# Reading a nanobody interface with a PIN-family toxin

The starting design is a 126-residue nanobody modelled against a bacterial protein, the putative PIN-family toxin component of a toxin-antitoxin system.

Starting design: EVQLVESGGGLVQPGGSLRLSCAASGRDINLKVMAWYRQAPGKGRELVAGILINGDTNYADSVKGRFTISRDNAKNTLYLQMNSLRPEDTAVYYCAADKKVRPGMFDGDDGGLDYWGQGTLVTVSS

Target: MKENIVFDTNVLISGYLWKGKPRQAIHLVRSGKFSLLYCIDSMDELVRVLSAKFQLDAFEIYRVVLDIKSIGKKITISSKEYPINDDYTDNLFINLALDGNAKIIVSGDSHLFKLGEFKGIEILTVNGFLRRFS

Predicted structure:
């Protein structure tokens, strides 16, 4: 049985654009150990950043979206937790993990890491994730 | 249409420094990706560092903290500041670039980048 997991936007971007540990984390999901959770809002955030900040064209963004859908699981968000003040995106990942029954969020440098844990959801760096599950 | 010319290679003592430059020329150049690769004798070509037009960078683990990639968009020039050089940094260093950002573009020895320079030799030796 695959474990559900959440990667924040920066982990996903780094894993698709660069070689490195975020790429290794995506490979671990692709190997079948995990199901990567996403929702409409988390996918919209990823598409927006890939387009506006990194200037990928529509075709390349579409390929990323298809790949995430192929290794992931779509969740409809109903939770409205706001444990992180004034950070909609980080709270989005908390609610995605809650509603998708994930016990782990992998994050690079987000304010998420300062929480450490929220309602049984553990927040790991990419290195921490790889050390535990590689 | 885009030409890349490296300079700044040479012989240096261990612990020394060098600065590589790569001048891009051509018409309508808009290089969204620039990178340094290197190829040591008997080895495959490997990514040393990459830089995107938005300033985002990435480094091979072996050079982190010692090498700094930068670009000057007004001069269409890429730089690599190499500090604390070691004998294992000895290689031909190549400038590479692309007009498009693509997932996986740094995979493999040759990468998927469209434009390449001729290379400049860096030798780190006593």
């Amino acid at each position: 049985m695959k474990e559900n997991i959440v990667f924040d936007t920066n982990v996903l971007i780094s894993g698709y654009l660069w070689k490195g540990k975020p790429r290794q984390a995506i490979h671990l999901v692709r190997s079948g150990k995990f199901s990567l959770l996403y929702c409409i809002d988390s996918m919209d955030e990823l598409v927006r950043v890939l387009s506006a900040k990194f200037q990928l064209d529509a075709f390349e963004i579409y390929r990323v979206v298809l790949d995430i859908k192929s290794i992931g699981k779509k969740i409809t968000i109903s939770s409205k937790e706001y444990p992180i003040n004034d950070d909609y995106t980080d709270n989005l990942f908390i609610n995605l993990a809650l509603d998708g029954n994930a016990k782990i969020i992998v994050s690079g440098d987000s304010h998420l890491f300062k929480l450490g844990e929220f309602k049984g959801i553990e927040i790991l760096t990419v290195n921490g994730f790889l050390r535990r599950f590689s | 249409e885009v030409q890349l010319v490296e300079s700044g290679g040479g012989l240096v003592q261990p612990g020394g420094s060098l600065r590589l430059s790569c001048a891009a020329s051509g018409r309508d150049i808009n290089l969204k990706v620039m990178a340094w690769y290197r190829q040591a004798p008997g080895k495959g070509r490997e990514l040393v560092a990459g830089i995107l037009i938005n300033g985002d960078t990435n480094y091979a683990d072996s050079v982190k903290g010692r090498f700094t990639i930068s670009r000057d968009n007004a001069k269409n020039t890429l730089y690599l500041q190499m500090n604390s050089l070691r004998p294992e940094d000895t290689a031909v260093y190549y400038c590479a670039a692309d007009k498009k950002v693509r997932p996986g573009m740094f995979d493999g020895d040759d990468g998927g980048l469209d434009y390449w320079g001729q290379g400049t030799l860096v030798t780190v030796s006593s």

The binder's CDR2 loop lies against target Trp18 and Phe54. Its CDR3 loop also reaches Trp18, covers target Tyr16, Leu56 and Val64, and forms salt bridges with target Arg23 and Asp57. Numbering is sequential along each chain and follows no antibody scheme.

The structures here are computational predictions, and every effect on binding is computed, not measured by experiment. Each round makes its swaps in the binder, starting from the best design so far, and only a favored variant is carried forward.

## Round 1

Q: Binder Asn58 rests on target Trp18, and binder Asp107 forms the salt bridge with target Arg23. What do Asn58Asp and Asp107Ser do together?

A: The calculation strongly disfavors them and finds no reliable pose. Serine gives up the charge pairing, while aspartate brings a charge beside an aromatic ring, so either could be responsible.

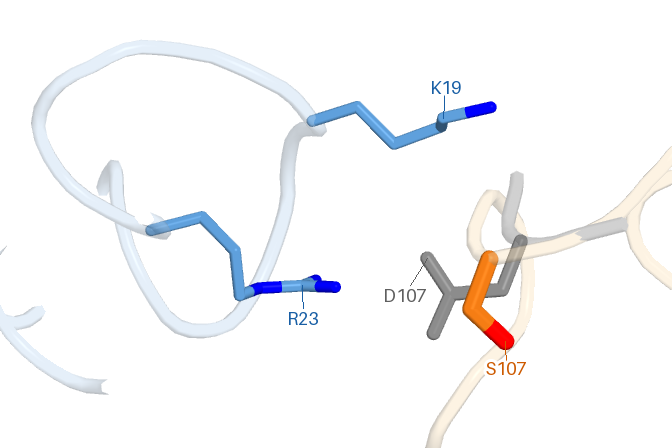
Asp107Ser laid onto the earlier pose, with the old side chain gray, the new one orange, and target Lys19 and Arg23 blue. The close-ups each come from a single predicted structure, whose polar contacts are dashed; the text counts only contacts that most of the models share.

## Round 2

Q: Binder Asp56 lies against target Phe54, while binder Thr57 only grazes target Trp18. How do Asp56Phe and Thr57Trp fare?

A: They are heavily disfavored, and the binder's placement becomes uncertain. Aromatic rings can pair well, but two large neighbors may overcrowd this patch.

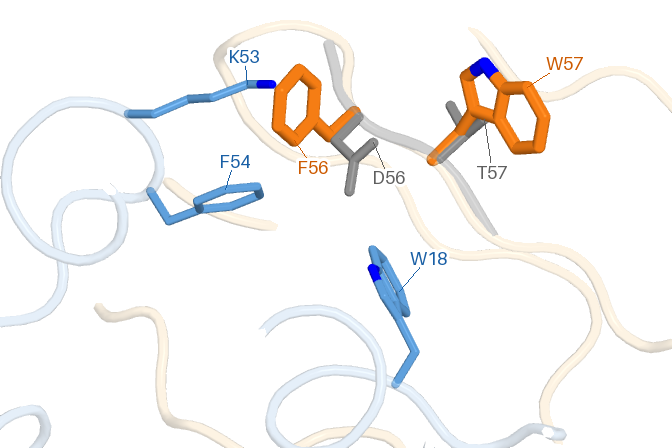
Asp56Phe and Thr57Trp laid onto the earlier pose, near target Trp18, Lys53 and Phe54.

## Round 3

Q: Binder Ile53 brushes target Gln55, and binder Asp107 pairs with target Arg23. What follows from Ile53Asn with Asp107Val?

A: This variant falls far behind, with no dependable pose. Valine cannot form a salt bridge, which is a plausible cause, although the swap at 53 may contribute.

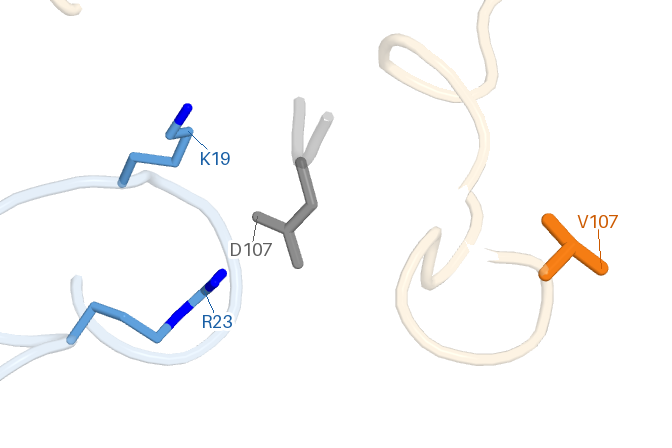
Asp107Val laid onto the earlier pose, near target Lys19 and Arg23.

## Round 4

Q: Binder Asn58 and Phe106 both touch target Trp18. What happens with Asn58Arg and Phe106Leu?

A: The calculation is strongly against the pair and cannot settle on a pose. Arginine adds length and positive charge near target Lys19, and leucine removes a ring, so both may disturb the fit around the tryptophan.

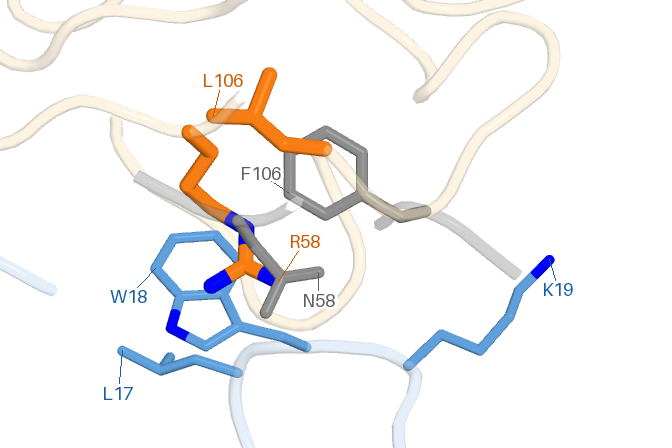
Asn58Arg and Phe106Leu beside target Leu17, Trp18 and Lys19.

## Round 5

Q: Target Trp18 has marginal contact with binder Ile51 and fuller contact with binder Asn58. How do Ile51Asp and Asn58Trp compare?

A: They are disfavored by a wide margin, leaving no trustworthy pose. Position 51 usually faces a nanobody's core, where charge is costly, and tryptophan may be too large at 58.

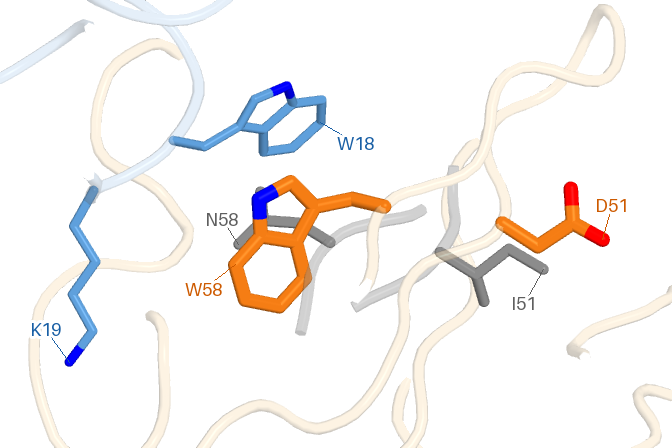
Asn58Trp and Ile51Asp beside target Trp18 and Lys19.

## Round 6

Q: Binder Asp56 meets target Phe54, and binder Arg102 leans on target Glu60. What comes of Asp56Trp with Arg102Gln?

A: The variant is strongly disfavored, and its docking is unresolved. Crowding at 56 could explain this, as could removing a positive charge beside the glutamate.

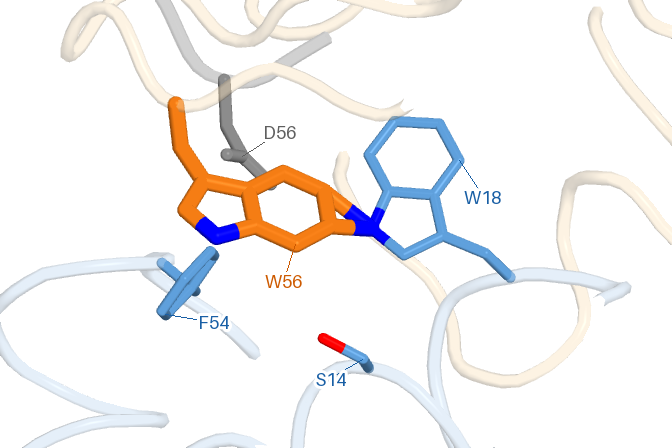
Asp56Trp beside target Ser14, Trp18 and Phe54.

## Round 7

Q: Binder Lys100 makes a salt bridge with target Asp57, and binder Phe106 sits against target Trp18. What about Lys100Ser and Phe106Leu?

A: The calculation greatly prefers the starting design and gives the variant no reliable placement. A charge pair and an aromatic ring are removed together, so their likely costs cannot be separated.

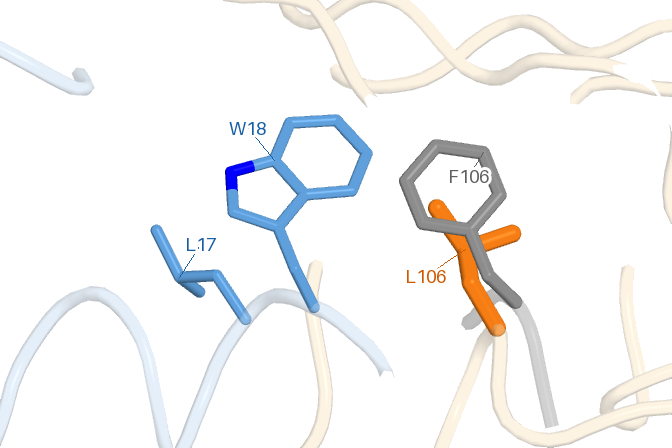
Phe106Leu beside target Leu17 and Trp18.

## Round 8

Q: Binder Val101 makes a hydrophobic contact with target Leu56. How does Val101Phe fare alone?

A: It is heavily disfavored, with no convincing pose. Phenylalanine is also hydrophobic, so its size or rigid shape is the likely problem.

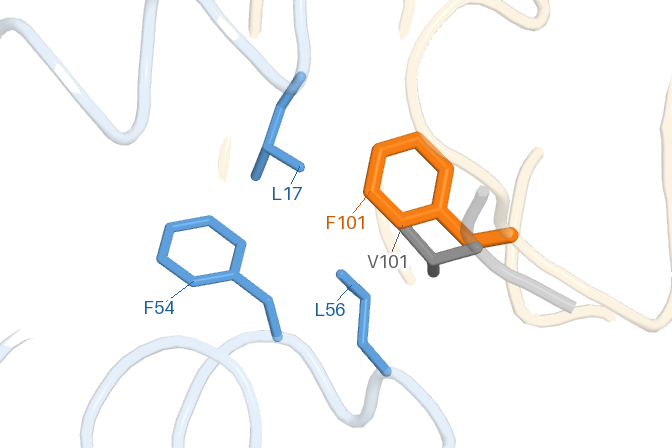
Val101Phe among target Leu17, Phe54 and Leu56.

## Round 9

Q: Binder Ile53 skims target Gln55, and binder Val101 rests on target Leu56. What do Ile53Leu and Val101Ile do?

A: The calculation favors them, and both enter the best design so far. Binder Leu53 still only skims its neighbor, while Ile101 keeps the leucine contact and adds a backbone hydrogen bond to target Glu60. Its extra carbon may fill space better, though this round does not isolate it.

Elsewhere, binder Lys32 gains a salt bridge with target Glu60, binder Pro103 meets target Arg63, and the backbone of binder Met105 hydrogen-bonds to target Arg23. Binder Arg102 and Pro103 stop packing against the glutamate, and binder Gly104 loses its backbone hydrogen bond with target Tyr16.

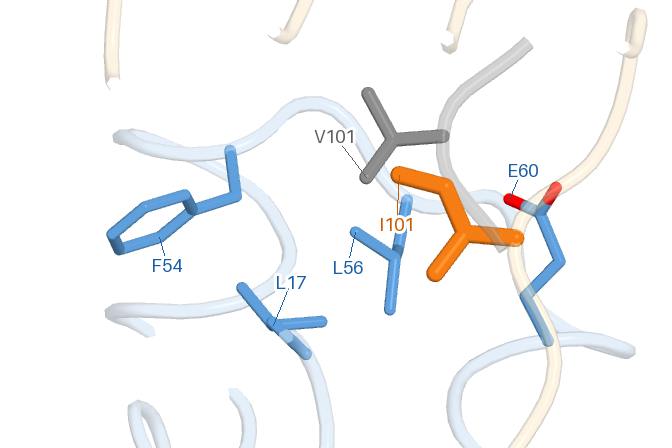
Val101Ile among target Leu17, Phe54, Leu56 and Glu60.

## Round 10

Q: Binder Asn58 still lies against target Trp18. What does Asn58Phe do by itself?

A: It is strongly disfavored, and no pose can be trusted. Earlier swaps here came with partners, but this one shows that changing 58 alone can do the damage. The site seems to suit a compact, neutral, polar side chain.

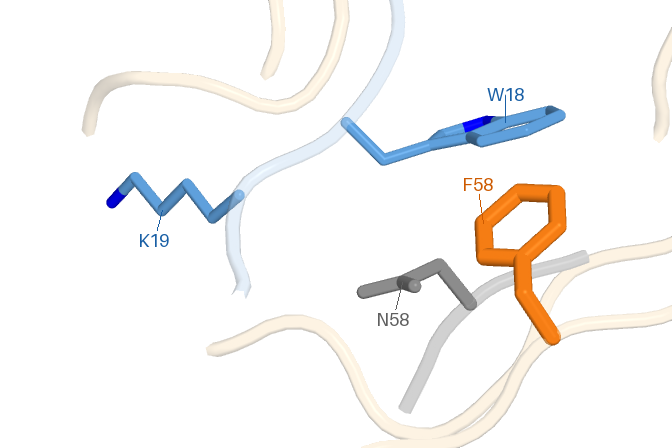
Asn58Phe beside target Trp18 and Lys19.

## Round 11

Q: Binder Leu53 hardly reaches target Gln55, and binder Asp98 has no consistent target contact. What follows from Leu53Ile, a reversion, with Asp98Asn?

A: The pair is favored, so the best design so far now differs from the start by Asp98Asn and Val101Ile. Neither swapped residue changes its contacts. Binder Arg102 and Pro103 return to target Glu60, which loses its bonds to binder Lys32 and Ile101, and binder Gly104 regains its bond with target Tyr16. Direct contacts do not explain the gain, which may reflect a change in loop shape.

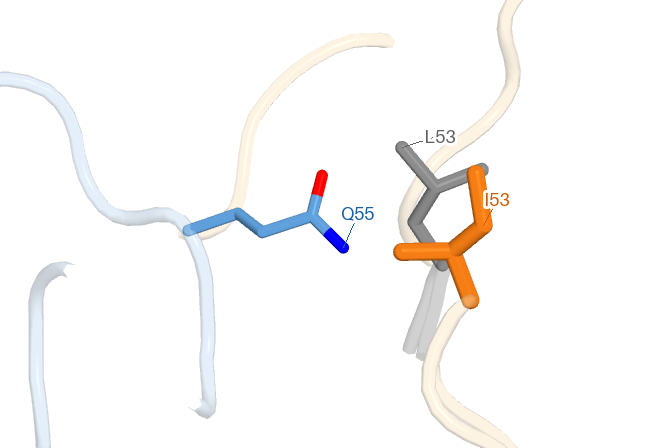
Leu53Ile beside target Gln55.

## Round 12

Q: Binder Lys32 now hydrogen-bonds to the backbone of target Gln55, while binder Met105 bonds through its own backbone to target Arg23. How do Lys32His and Met105Ile fare?

A: They fall far short of the best design so far, without a dependable pose. Histidine lacks lysine's reach, and isoleucine's branch near the backbone might strain CDR3.

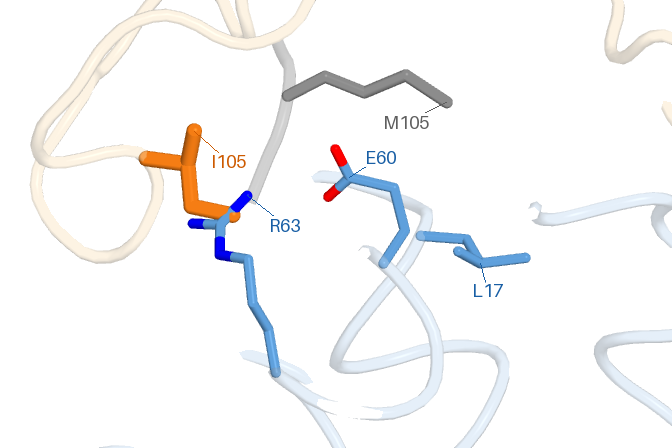
Met105Ile laid onto the earlier pose, near target Leu17, Glu60 and Arg63.

## Round 13

Q: Binder Lys32 bonds to the backbone of target Gln55, and binder Asp107 both packs and pairs with target Arg23. What about Lys32Tyr with Asp107Glu?

A: The calculation strongly disfavors this combination and leaves its placement uncertain. Glutamate keeps the charge but may be too long, or losing the lysine may account for the whole drop.

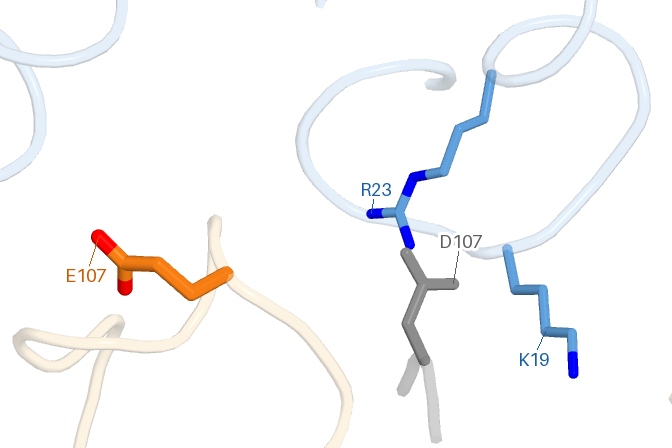
Asp107Glu laid onto the earlier pose, near target Lys19 and Arg23.

## Round 14

Q: Binder Asp56 touches target Trp18 and Phe54 and hydrogen-bonds to the former, while binder Ile101 contacts target Leu17 and Leu56. What do Asp56Pro and Ile101Leu do?

A: They are disfavored by a large margin, and no clear pose emerges. Proline removes the side chain's hydrogen-bonding ability and may distort CDR2, while leucine's different branching may fit less well.

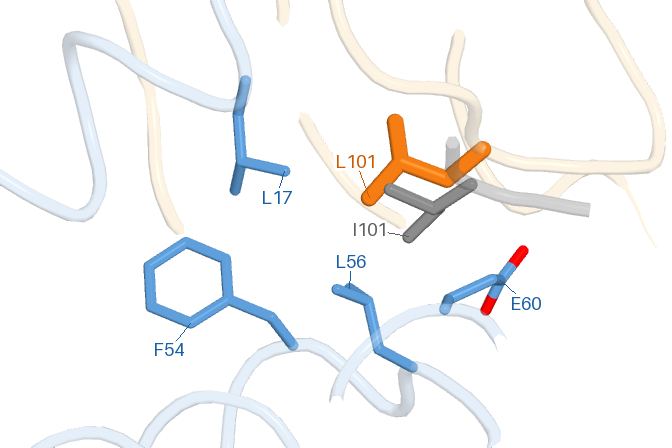
Ile101Leu among target Leu17, Phe54, Leu56 and Glu60.

## Round 15

Q: Binder Leu52 lies against both Trp18 and Phe54 of the target. What is the effect of Leu52Thr?

A: The calculation comes down heavily against it, with no reliable docking. Threonine is shorter and more polar, so it probably cannot cover both rings.

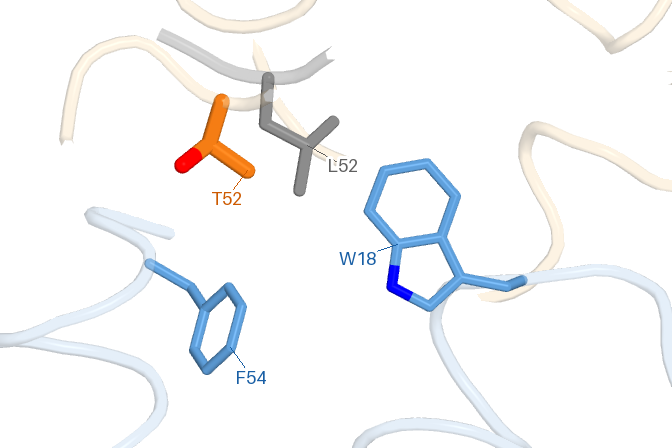
Leu52Thr beside target Trp18 and Phe54.

## Round 16

Q: Binder Gly104 shares a backbone-to-backbone hydrogen bond with target Tyr16. How does Gly104Trp fare?

A: It is favored and joins the best design so far. The tryptophan keeps that bond and lies against target Tyr16, Arg23, His27 and Arg30, all in helices. A broad ring suits aromatic and arginine neighbors, and this packing apparently outweighs the loss of the hydrogen bond between binder Asp56 and target Trp18.

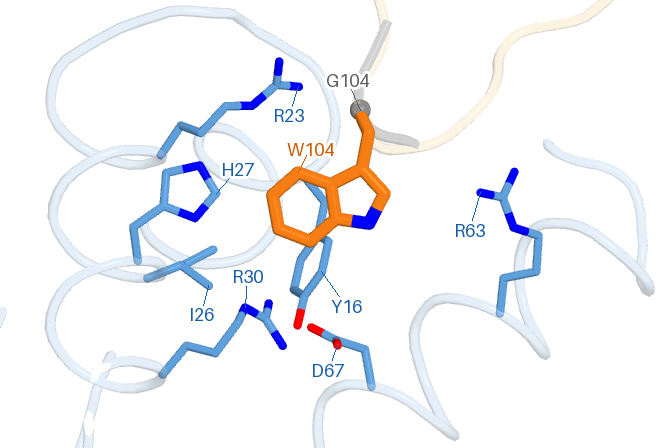
Gly104Trp among target residues including Tyr16, Arg23, His27 and Arg30.

## Round 17

Q: Binder Lys32 still donates a hydrogen bond to the backbone of target Gln55. What happens with Lys32Met?

A: It is strongly disfavored. Methionine finds no lasting contact, and the binder shifts. Binder Leu47 meets target Trp18 as binder Asn58 leaves it, and binder Asp56 moves from target Phe54 to Lys53. Binder Asn54 loses its bond to that lysine's backbone, while binder Lys100 gains a salt bridge with target Glu60. The charged tip of binder Lys32 probably helps hold the pose, which also fits the histidine and tyrosine results.

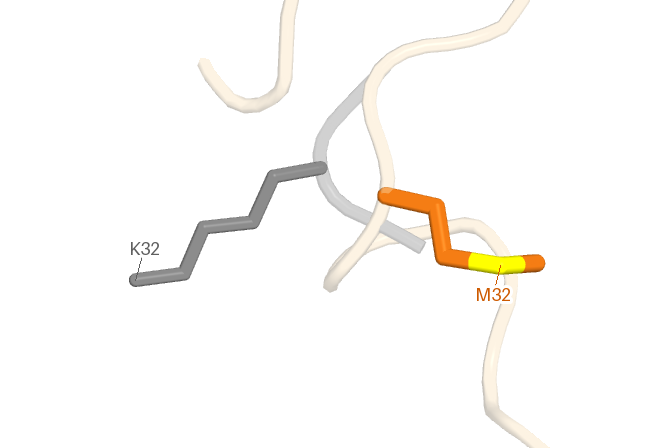
Lys32Met with the old binder laid onto the new pose, and no target residue near enough to draw.

## The overall best design

The design from round 16 ranks highest. It carries Asp98Asn, Val101Ile and Gly104Trp, is strongly favored over the start, and has a confidently predicted interface.

Final design: EVQLVESGGGLVQPGGSLRLSCAASGRDINLKVMAWYRQAPGKGRELVAGILINGDTNYADSVKGRFTISRDNAKNTLYLQMNSLRPEDTAVYYCAANKKIRPWMFDGDDGGLDYWGQGTLVTVSS

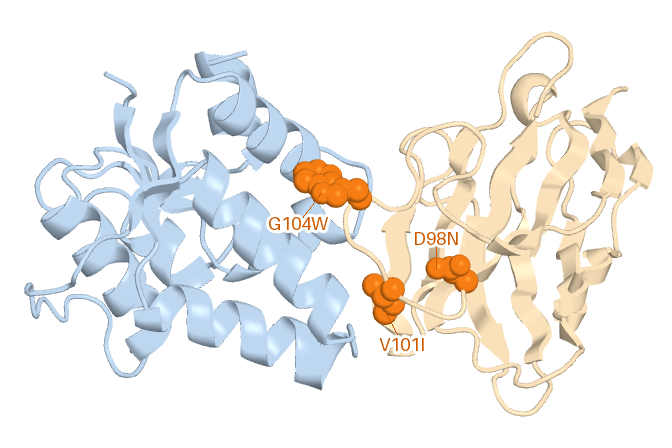
The whole final complex, with the target pale blue, the binder pale orange, and side chains that differ from the start as orange spheres.

## What this target wants from a binder

Around target Trp18 and Phe54, the predictions favor a hydrophobic leucine at binder position 52 and a compact asparagine at 58. Binder Asp56 and Phe106 complete this patch, though they were changed only alongside other residues. Nearby, the target backbone takes hydrogen bonds from binder Asn54, which was never varied, and Lys32, where a long, positively charged side chain is preferred.

In CDR3, the predictions favor tryptophan at 104 against the target's helical surface, next to the packing of binder Pro103, and a medium-sized, branched isoleucine at 101. The best design also pairs binder Lys100, Arg102 and Asp107 with target Asp57, Glu60 and Arg23, respectively. Support for those charges, for the isoleucine and for the non-contacting binder Asn98 comes from paired swaps and is less certain.

The clearest things to avoid are phenylalanine at binder 58 or 101, a small polar residue at 52, and losing the lysine at 32. Among the positions tried, added aromatic bulk is favored only at 104, where glycine appears to leave target surface uncovered.